# Mutations in a minibinder for a bacterial folate-pathway enzyme

## The starting design

The starting design is a helical minibinder of 79 residues, modelled against 2-amino-4-hydroxy-6-hydroxymethyldihydropteridine diphosphokinase from Gammaproteobacteria. All structures and binding effects described here come from computation, not from measurement.

Target sequence: MTRAYIGIGSNIDKRFHIIKVLEELAQEFEQLQVSPVYQTAAEGFNGEDFYNLVVGLETALSPFEMYSRLREIEASHLRIRMSQNQFISRTLDLDQLMYADRIIAGQHVVLPSPDIVEYAFVLKPLFDIVPDLIHPGLNKSIAQLWQEFDKTELQLQRVELQAT

Starting binder sequence: SEAERERQRRIAERLFERALAFLKRKGASLMKAGVLEYYYQKYLRSPDSSPENFLRLLREAARNPRFRRIFREILAELQ

Predicted structure:
Amino acid sequence: MTRAYIGIGSNIDKRFHIIKVLEELAQEFEQLQVSPVYQTAAEGFNGEDFYNLVVGLETALSPFEMYSRLREIEASHLRIRMSQNQFISRTLDLDQLMYADRIIAGQHVVLPSPDIVEYAFVLKPLFDIVPDLIHPGLNKSIAQLWQEFDKTELQLQRVELQAT
Amino acid sequence: SEAERERQRRIAERLFERALAFLKRKGASLMKAGVLEYYYQKYLRSPDSSPENFLRLLREAARNPRFRRIFREILAELQ
Repeated sequence: MTRAYIGIGSNIDKRFHIIKVLEELAQEFEQLQVSPVYQTAAEGFNGEDFYNLVVGLETALSPFEMYSRLREIEASHLRIRMSQNQFISRTLDLDQLMYADRIIAGQHVVLPSPDIVEYAFVLKPLFDIVPDLIHPGLNKSIAQLWQEFDKTELQLQRVELQAT
Repeated sequence: SEAERERQRRIAERLFERALAFLKRKGASLMKAGVLEYYYQKYLRSPDSSPENFLRLLREAARNPRFRRIFREILAELQ
């Protein structure tokens, strides 16, 4: 079993799709660790905000098998939006961020993901769950990467999926 | 003319197909392919059938911080 970290994003029926995928991941993989969920204000390509989070999990799948499995899960979350002329909007984005300390520069699998240091909506939730984890390419902790991240345009708001 | 509009749409369709092929080669998520498809449908619904209008819409996608990198790469691929 190997520890992997997955980025999750959604902007259409996002509470439903995130809750559903968390249940599916918990059933398929072991030791699921779930970060806080973050909303970005008014950045949606169709006028809706995104929710983003990160999960950690234990897997017996290889990095390429994980890539393939994540694409299968995304496909099961497809939705036809009637207000958008039947064209299918993809509602779930699953990206492999880290797979143990592996460094891979493949065509379909790039690990650690460059998104980790590019987007606050990836780095912040990753920092929340594994601040002491070492990024193998940069040899810095996630906490150090977050400290160094340019926060001048930061637009993250923590949200609760199941507010009652 | 209708014939000219049809020629323009075929050019834009080739650009869209090249962009999709690029995303597949990169292993991009289905979400990113869906965003590209969303902008292509926006182009098809527009009265401006010029391929330049499709490229303008892709540049609009690239201004969104979330999709900036992948759409800048798409635009470079299409040049």

At the end of binder helix 1, the backbones of K24 and R25 hydrogen-bond to target H108 and Q107, respectively. On helix 2, binder L30 rests against target E74, A75 and R90, M31 lies across target F50 and the R90 to D93 stretch, and K32 forms salt bridges with target D93 and D95. Binder V35, Y38 and Y39 gather around target F45.

From a later loop, binder R66 hydrogen-bonds to target T40 and N52 while lying against F50 and F121, and binder F67 meets target F45 and F50. On helix 4, binder R69 pairs with target D115 and E118. Each variant is built on the running best and compared with it.

## P65->L

With P65->L in the binder loop before helix 4, the variant ranks better and becomes the running best. Proline only grazes target Y119, and leucine brushes both Y119 and F121. The clearer changes lie elsewhere: binder R68 gains a hydrogen bond to the target E118 backbone, and the backbones of binder R69 and R25 gain bonds to target Y119 and H108, although R69 loses its salt bridge with E118. A freer loop and a larger hydrophobic side chain may together help this segment settle.

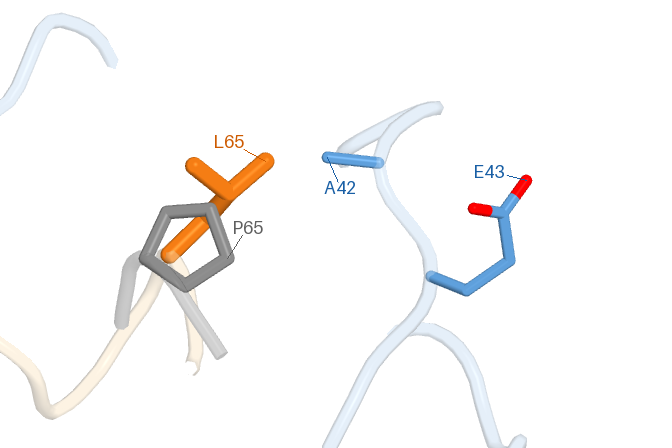
P65->L near target A42 and E43, with the old side chain in gray, the new one in orange and target residues in blue. Here and below, any dashes link polar atoms that lie close in one sampled model; the text counts only contacts that most of the models share.

## F67->G

The loop mutation F67->G is predicted to be severely damaging. Phenylalanine sits against target F45, whereas the glycine variant cannot be placed reliably on the target. Glycine removes the aromatic contact and loosens the backbone, and either effect could be responsible.

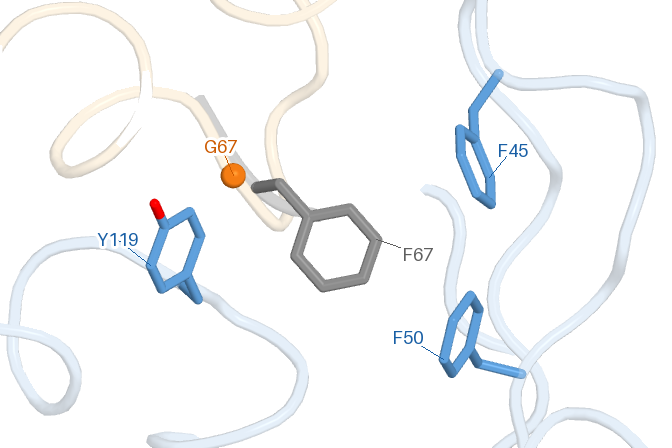
F67->G with target F45, F50 and Y119.

## N64->H and R66->K

When the loop takes both N64->H and R66->K, computed binding goes down sharply. Binder N64 makes only glancing contact with target F45, while R66 lies against target F50 and F121 and hydrogen-bonds to N52 and Y119. The variant has no dependable binding geometry. The more deeply engaged arginine is the likelier cause, but this pair does not separate the two.

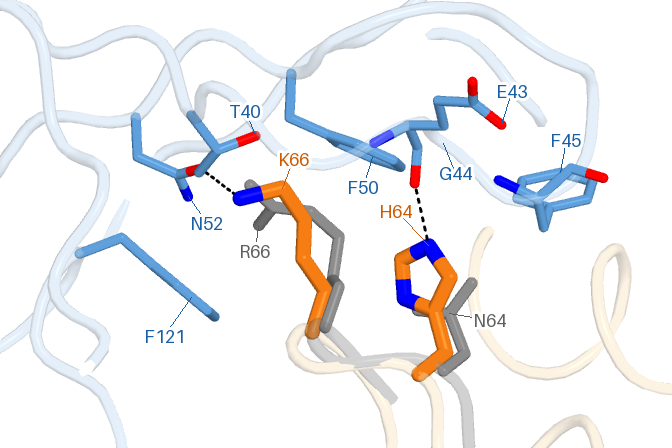
N64->H and R66->K among target T40, F45, F50, N52 and F121.

## Y39->K, R45->E and L65->P

The combination of Y39->K and R45->E on helix 2 with L65->P in the loop ranks far lower. Binder Y39 skims target F45, binder R45 makes no lasting contact, and L65 lightly meets target Y119 and F121. The variant's placement is uncertain. Restoring proline undoes the earlier gain, but the two charge changes may also contribute.

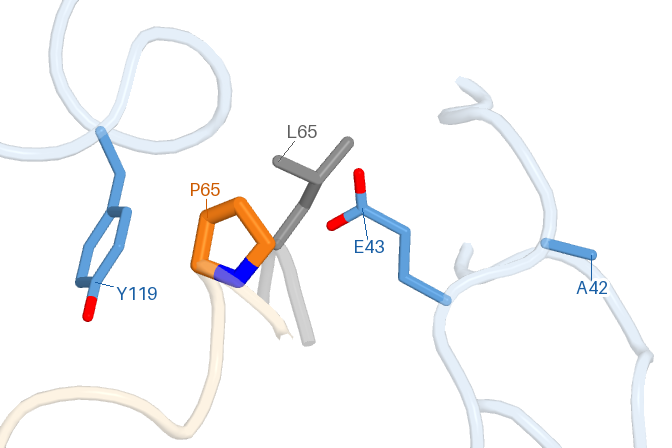
L65->P beside target A42, E43 and Y119.

## K26->P and R68->T

Pairing K26->P on helix 1 with R68->T on helix 4 gives a large predicted loss. Binder K26 just reaches target H108 and V110, while R68 holds target E118 by a salt bridge and a hydrogen bond to its backbone. No trustworthy complex emerges. Threonine cannot supply the charge pair and proline may distort the helix end, so either could be at fault.

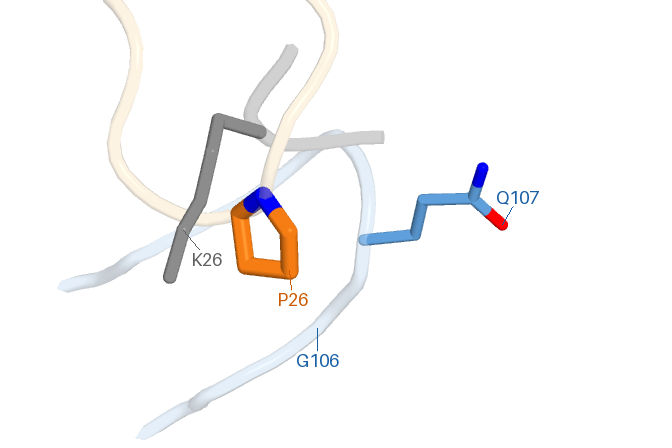
K26->P near target G106 and Q107.

## Y39->F, L65->I and R69->Y

A variant carrying Y39->F, L65->I and R69->Y ranks much worse. The first two are conservative changes at lightly engaged positions. Binder R69, by contrast, lies along target P114 and E118 and forms a salt bridge with D115. The model finds no convincing fit, plausibly because tyrosine brings no positive charge to this acidic patch, though that mutation is not isolated.

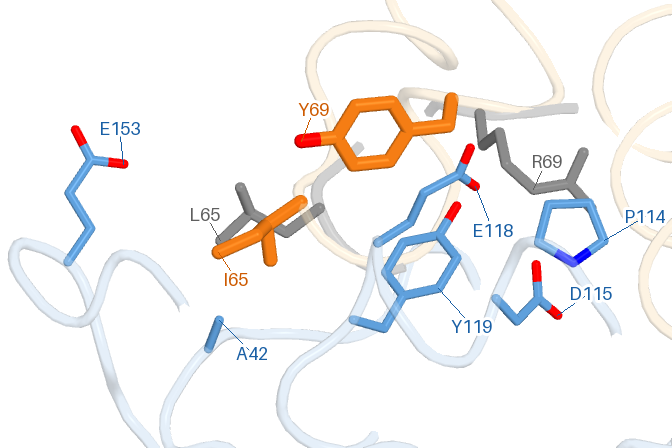
L65->I and R69->Y with target A42, P114, D115, E118 and Y119.

## R66->K

On its own, R66->K sends computed binding steeply down. Lysine still lies against target F50 and F121 and hydrogen-bonds to N52, and it also reaches T40, but the backbone bond to target Y119 is absent. Such similar contacts do not readily explain so large a drop. Charge alone is evidently insufficient, and arginine's flat guanidinium group may suit this aromatic and polar site better. This mutation could by itself account for the result of its earlier pairing with N64->H.

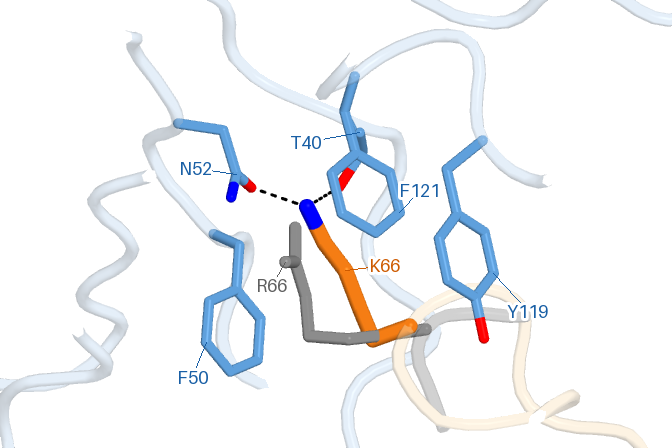
R66->K with target T40, F50, N52, Y119 and F121.

## Y38->F and R66->D

Together, Y38->F and R66->D are predicted to be highly damaging. Binder Y38, on helix 2, leans on target F45, and R66 spans target F50, F121 and N52. The variant's position on the target is unresolved. Phenylalanine keeps the ring at 38, so the short, negative aspartate is the more probable cause.

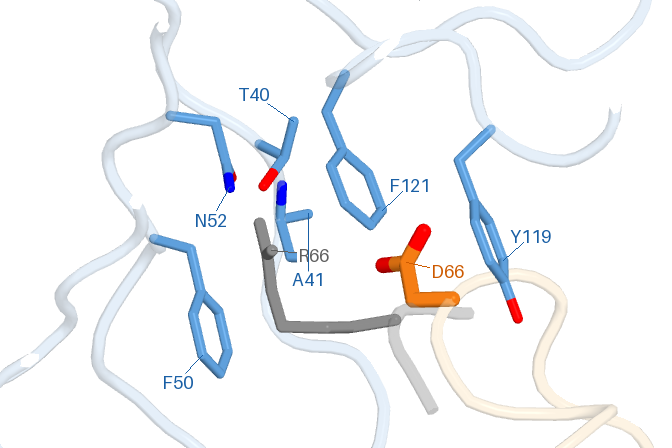
R66->D with target T40, F50, N52 and F121.

## L65->F

L65->F is predicted to be tolerated, ranking about level with the running best. Phenylalanine makes fuller contact with target F121 than leucine does, without a predicted benefit. The position appears to accept more than one bulky hydrophobic side chain, and leucine is retained.

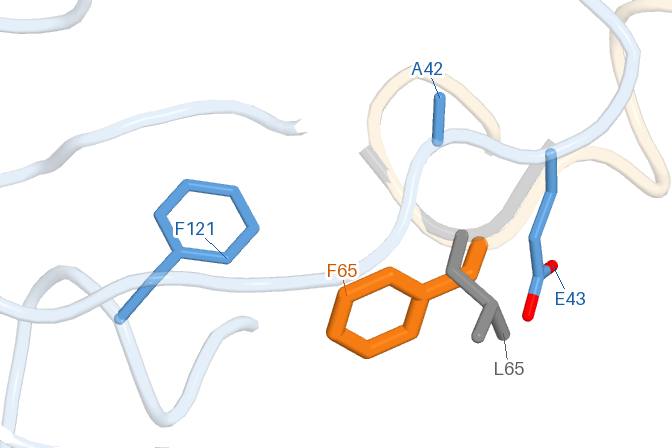
L65->F beside target A42, E43 and F121.

## E37->Q and F67->D

With E37->Q on helix 2 and F67->D in the loop, the design ranks far lower. Binder E37 forms a salt bridge with target R90, and F67 contacts target F45. The variant cannot be docked with confidence. It both neutralizes a charge pair and puts a carboxylate beside an aromatic surface, and the two effects cannot be told apart.

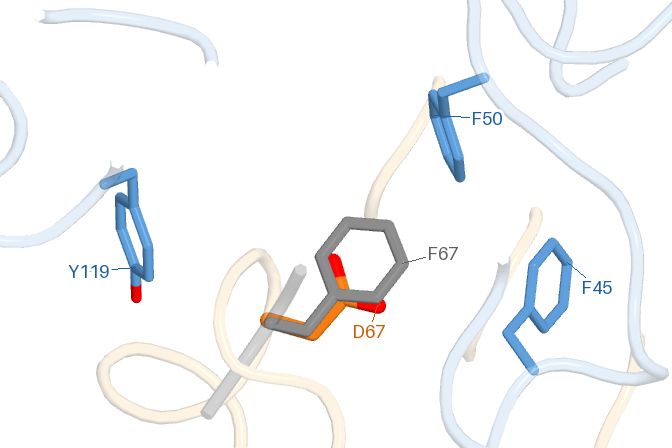
F67->D with target F45, F50 and Y119.

## K24->E and K26->I

The helix 1 mutations K24->E and K26->I produce a predicted gain, and both are carried forward in a new running best. Binder E24 keeps the backbone hydrogen bond to target H108. Binder I26 skims target H108 and V109, much as lysine skimmed H108 and V110. These contacts do not explain the gain, and neither mutation can be credited alone.

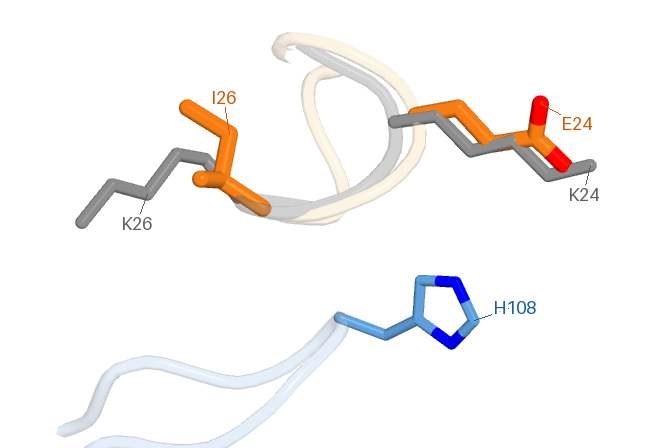
K24->E and K26->I near target H108.

## E37->F

For E37->F, computed binding goes down by a wide margin. The helix 2 glutamate's salt bridge with target R90 gives way to ring contacts with target N85, F87 and I88. Binder L30 also loses its backbone bond to target E74, and the bonds from helix 1 to target H108 rearrange. The new hydrophobic contact apparently cannot replace a charge pair that may help position the binder.

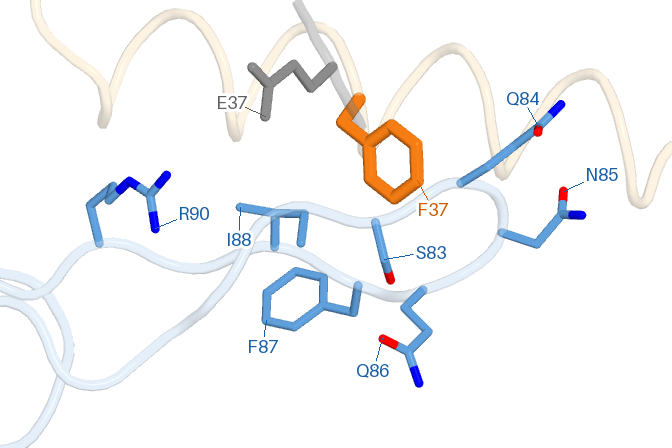
E37->F with target N85, F87, I88 and R90.

## L65->Q

The L65->Q variant ranks much worse. In the current running best, leucine rests against target E43. Glutamine keeps that contact and adds a hydrogen bond through its backbone, but binder R68 loses its bond to the target E118 backbone and its close fit against E118 and Y119. Since leucine and phenylalanine both serve here, a polar side chain may hold the start of helix 4 less well.

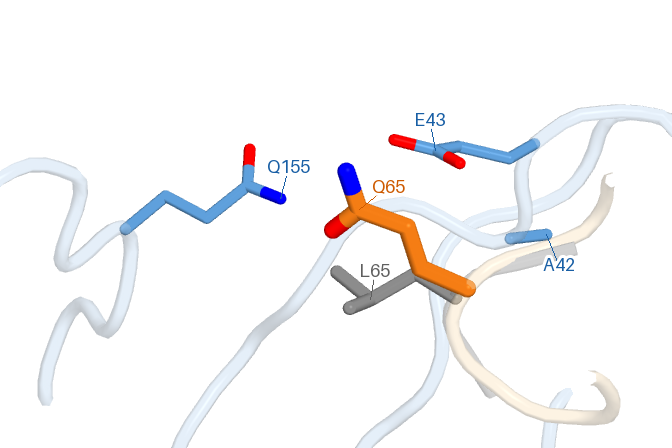
L65->Q with target A42, E43 and Q155.

## E24->R and F67->I

Combining E24->R with F67->I brings a heavy predicted loss. Binder E24 bonds to target H108 through its backbone, while F67 lies against target F45 and F50. No reliable arrangement is found for the variant. Isoleucine is hydrophobic but may be a poor substitute for a flat ring, although the charge reversal at 24 could also matter.

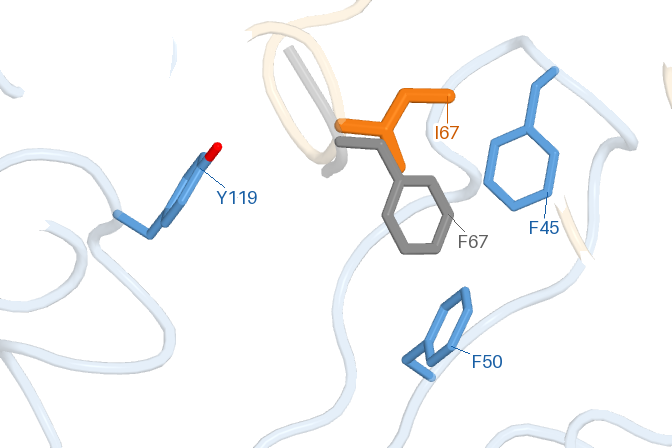
F67->I with target F45, F50 and Y119.

## E17->R, I26->R and L65->P

The set E17->R, I26->R and L65->P ranks far lower. Binder position 17, on helix 1, stays clear of the target, and R26 only brushes target Q107 and H108. Proline gives up leucine's contact with target E43 and just grazes Y119. Binder R68 and R25 lose their bonds to the backbones of target E118 and H108, while R69 regains its salt bridge with E118. This largely reverses the changes seen with P65->L, which implicates proline without clearing the arginines.

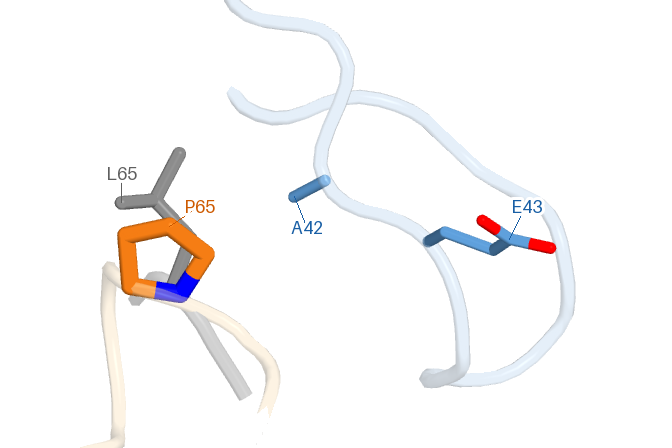
L65->P near target A42 and E43.

## R25->K, L30->A and R66->Y

With R25->K, L30->A and R66->Y, the variant ranks worse. Binder K25 keeps backbone bonding near the end of helix 1, to target Q107 and H108. Alanine at 30 hardly reaches target E74, losing leucine's fit against E74 and A75 and its backbone bonds to E74 and R90. Binder Y66 retains target T40 and F50 but loses N52, Y119 and F121. Both losses may contribute, though the contacts do not explain why the drop is milder than with R66->K alone.

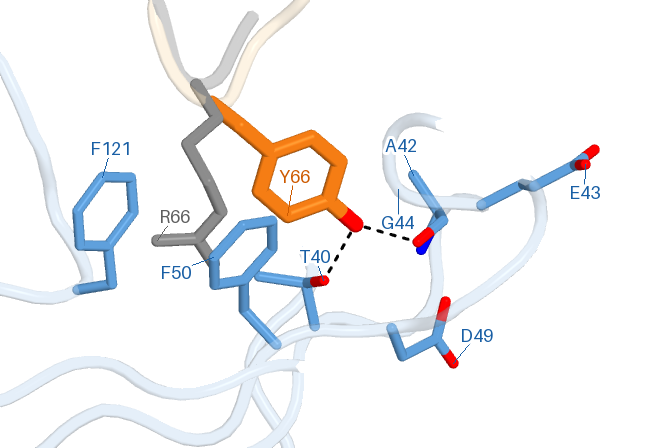
R66->Y with target T40, E43, F50 and F121.

## L23->A, M31->F and N64->S

The combination L23->A, M31->F and N64->S is predicted to be advantageous and becomes the running best. Binder position 23, on helix 1, has no persistent target contact either way, and S64 grazes target E43 where asparagine grazed E43 through F45. On helix 2, F31 keeps methionine's contacts with target F50 and R90 through D93 and extends to N11 and F45. Better filling of this partly aromatic site is a plausible explanation, but M31->F is not tested alone.

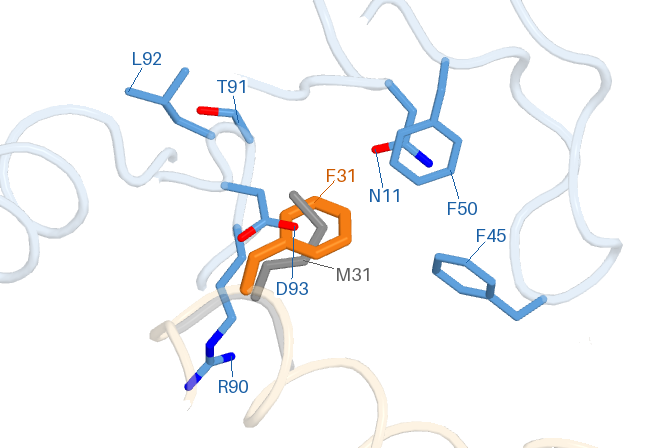
M31->F with target N11, F45, F50 and R90 to D93.

## The final design

The overall best carries L23->A, K24->E, K26->I, M31->F, N64->S and P65->L. It ranks far better than the starting design, and its interface is predicted with confidence.

Final binder sequence: SEAERERQRRIAERLFERALAFAERIGASLFKAGVLEYYYQKYLRSPDSSPENFLRLLREAARSLRFRRIFREILAELQ

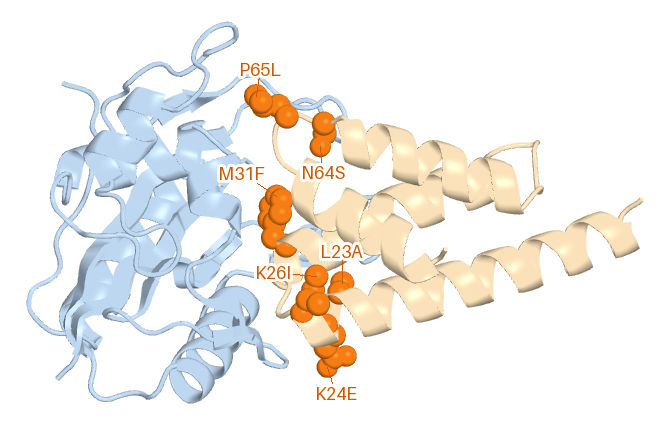
The final complex, with the target in pale blue, the binder in pale orange and side chains that differ from the start as orange spheres.

## What this target wants from a binder

The predictions favor hydrophobic side chains around target F45 and F50: phenylalanine at binder 67 and, on less direct evidence, at 31, supported by V35 and Y38. Beside this cluster they favor arginine at binder 66, reaching target T40, N52 and F121, and leucine or phenylalanine at 65.

Complementary charges surround that core. Binder E37 pairs with target R90, K32 with target D93 and D95, and R68, R69 and R72 with the acidic patch at target D115 and E118. Binder L30 covers target E74 and A75, and the end of helix 1 holds target H108 through its backbone. Of these, only position 37 is tested alone.

The predictions argue against glycine at binder 67, lysine at 66, glutamine or proline at 65, and phenylalanine at 37. Combined mutations also suggest avoiding aspartate at 66 or 67, isoleucine at 67, alanine at 30 and uncharged residues at 68 or 69. A new contact does not ensure a predicted gain, especially when contacts elsewhere are lost with it.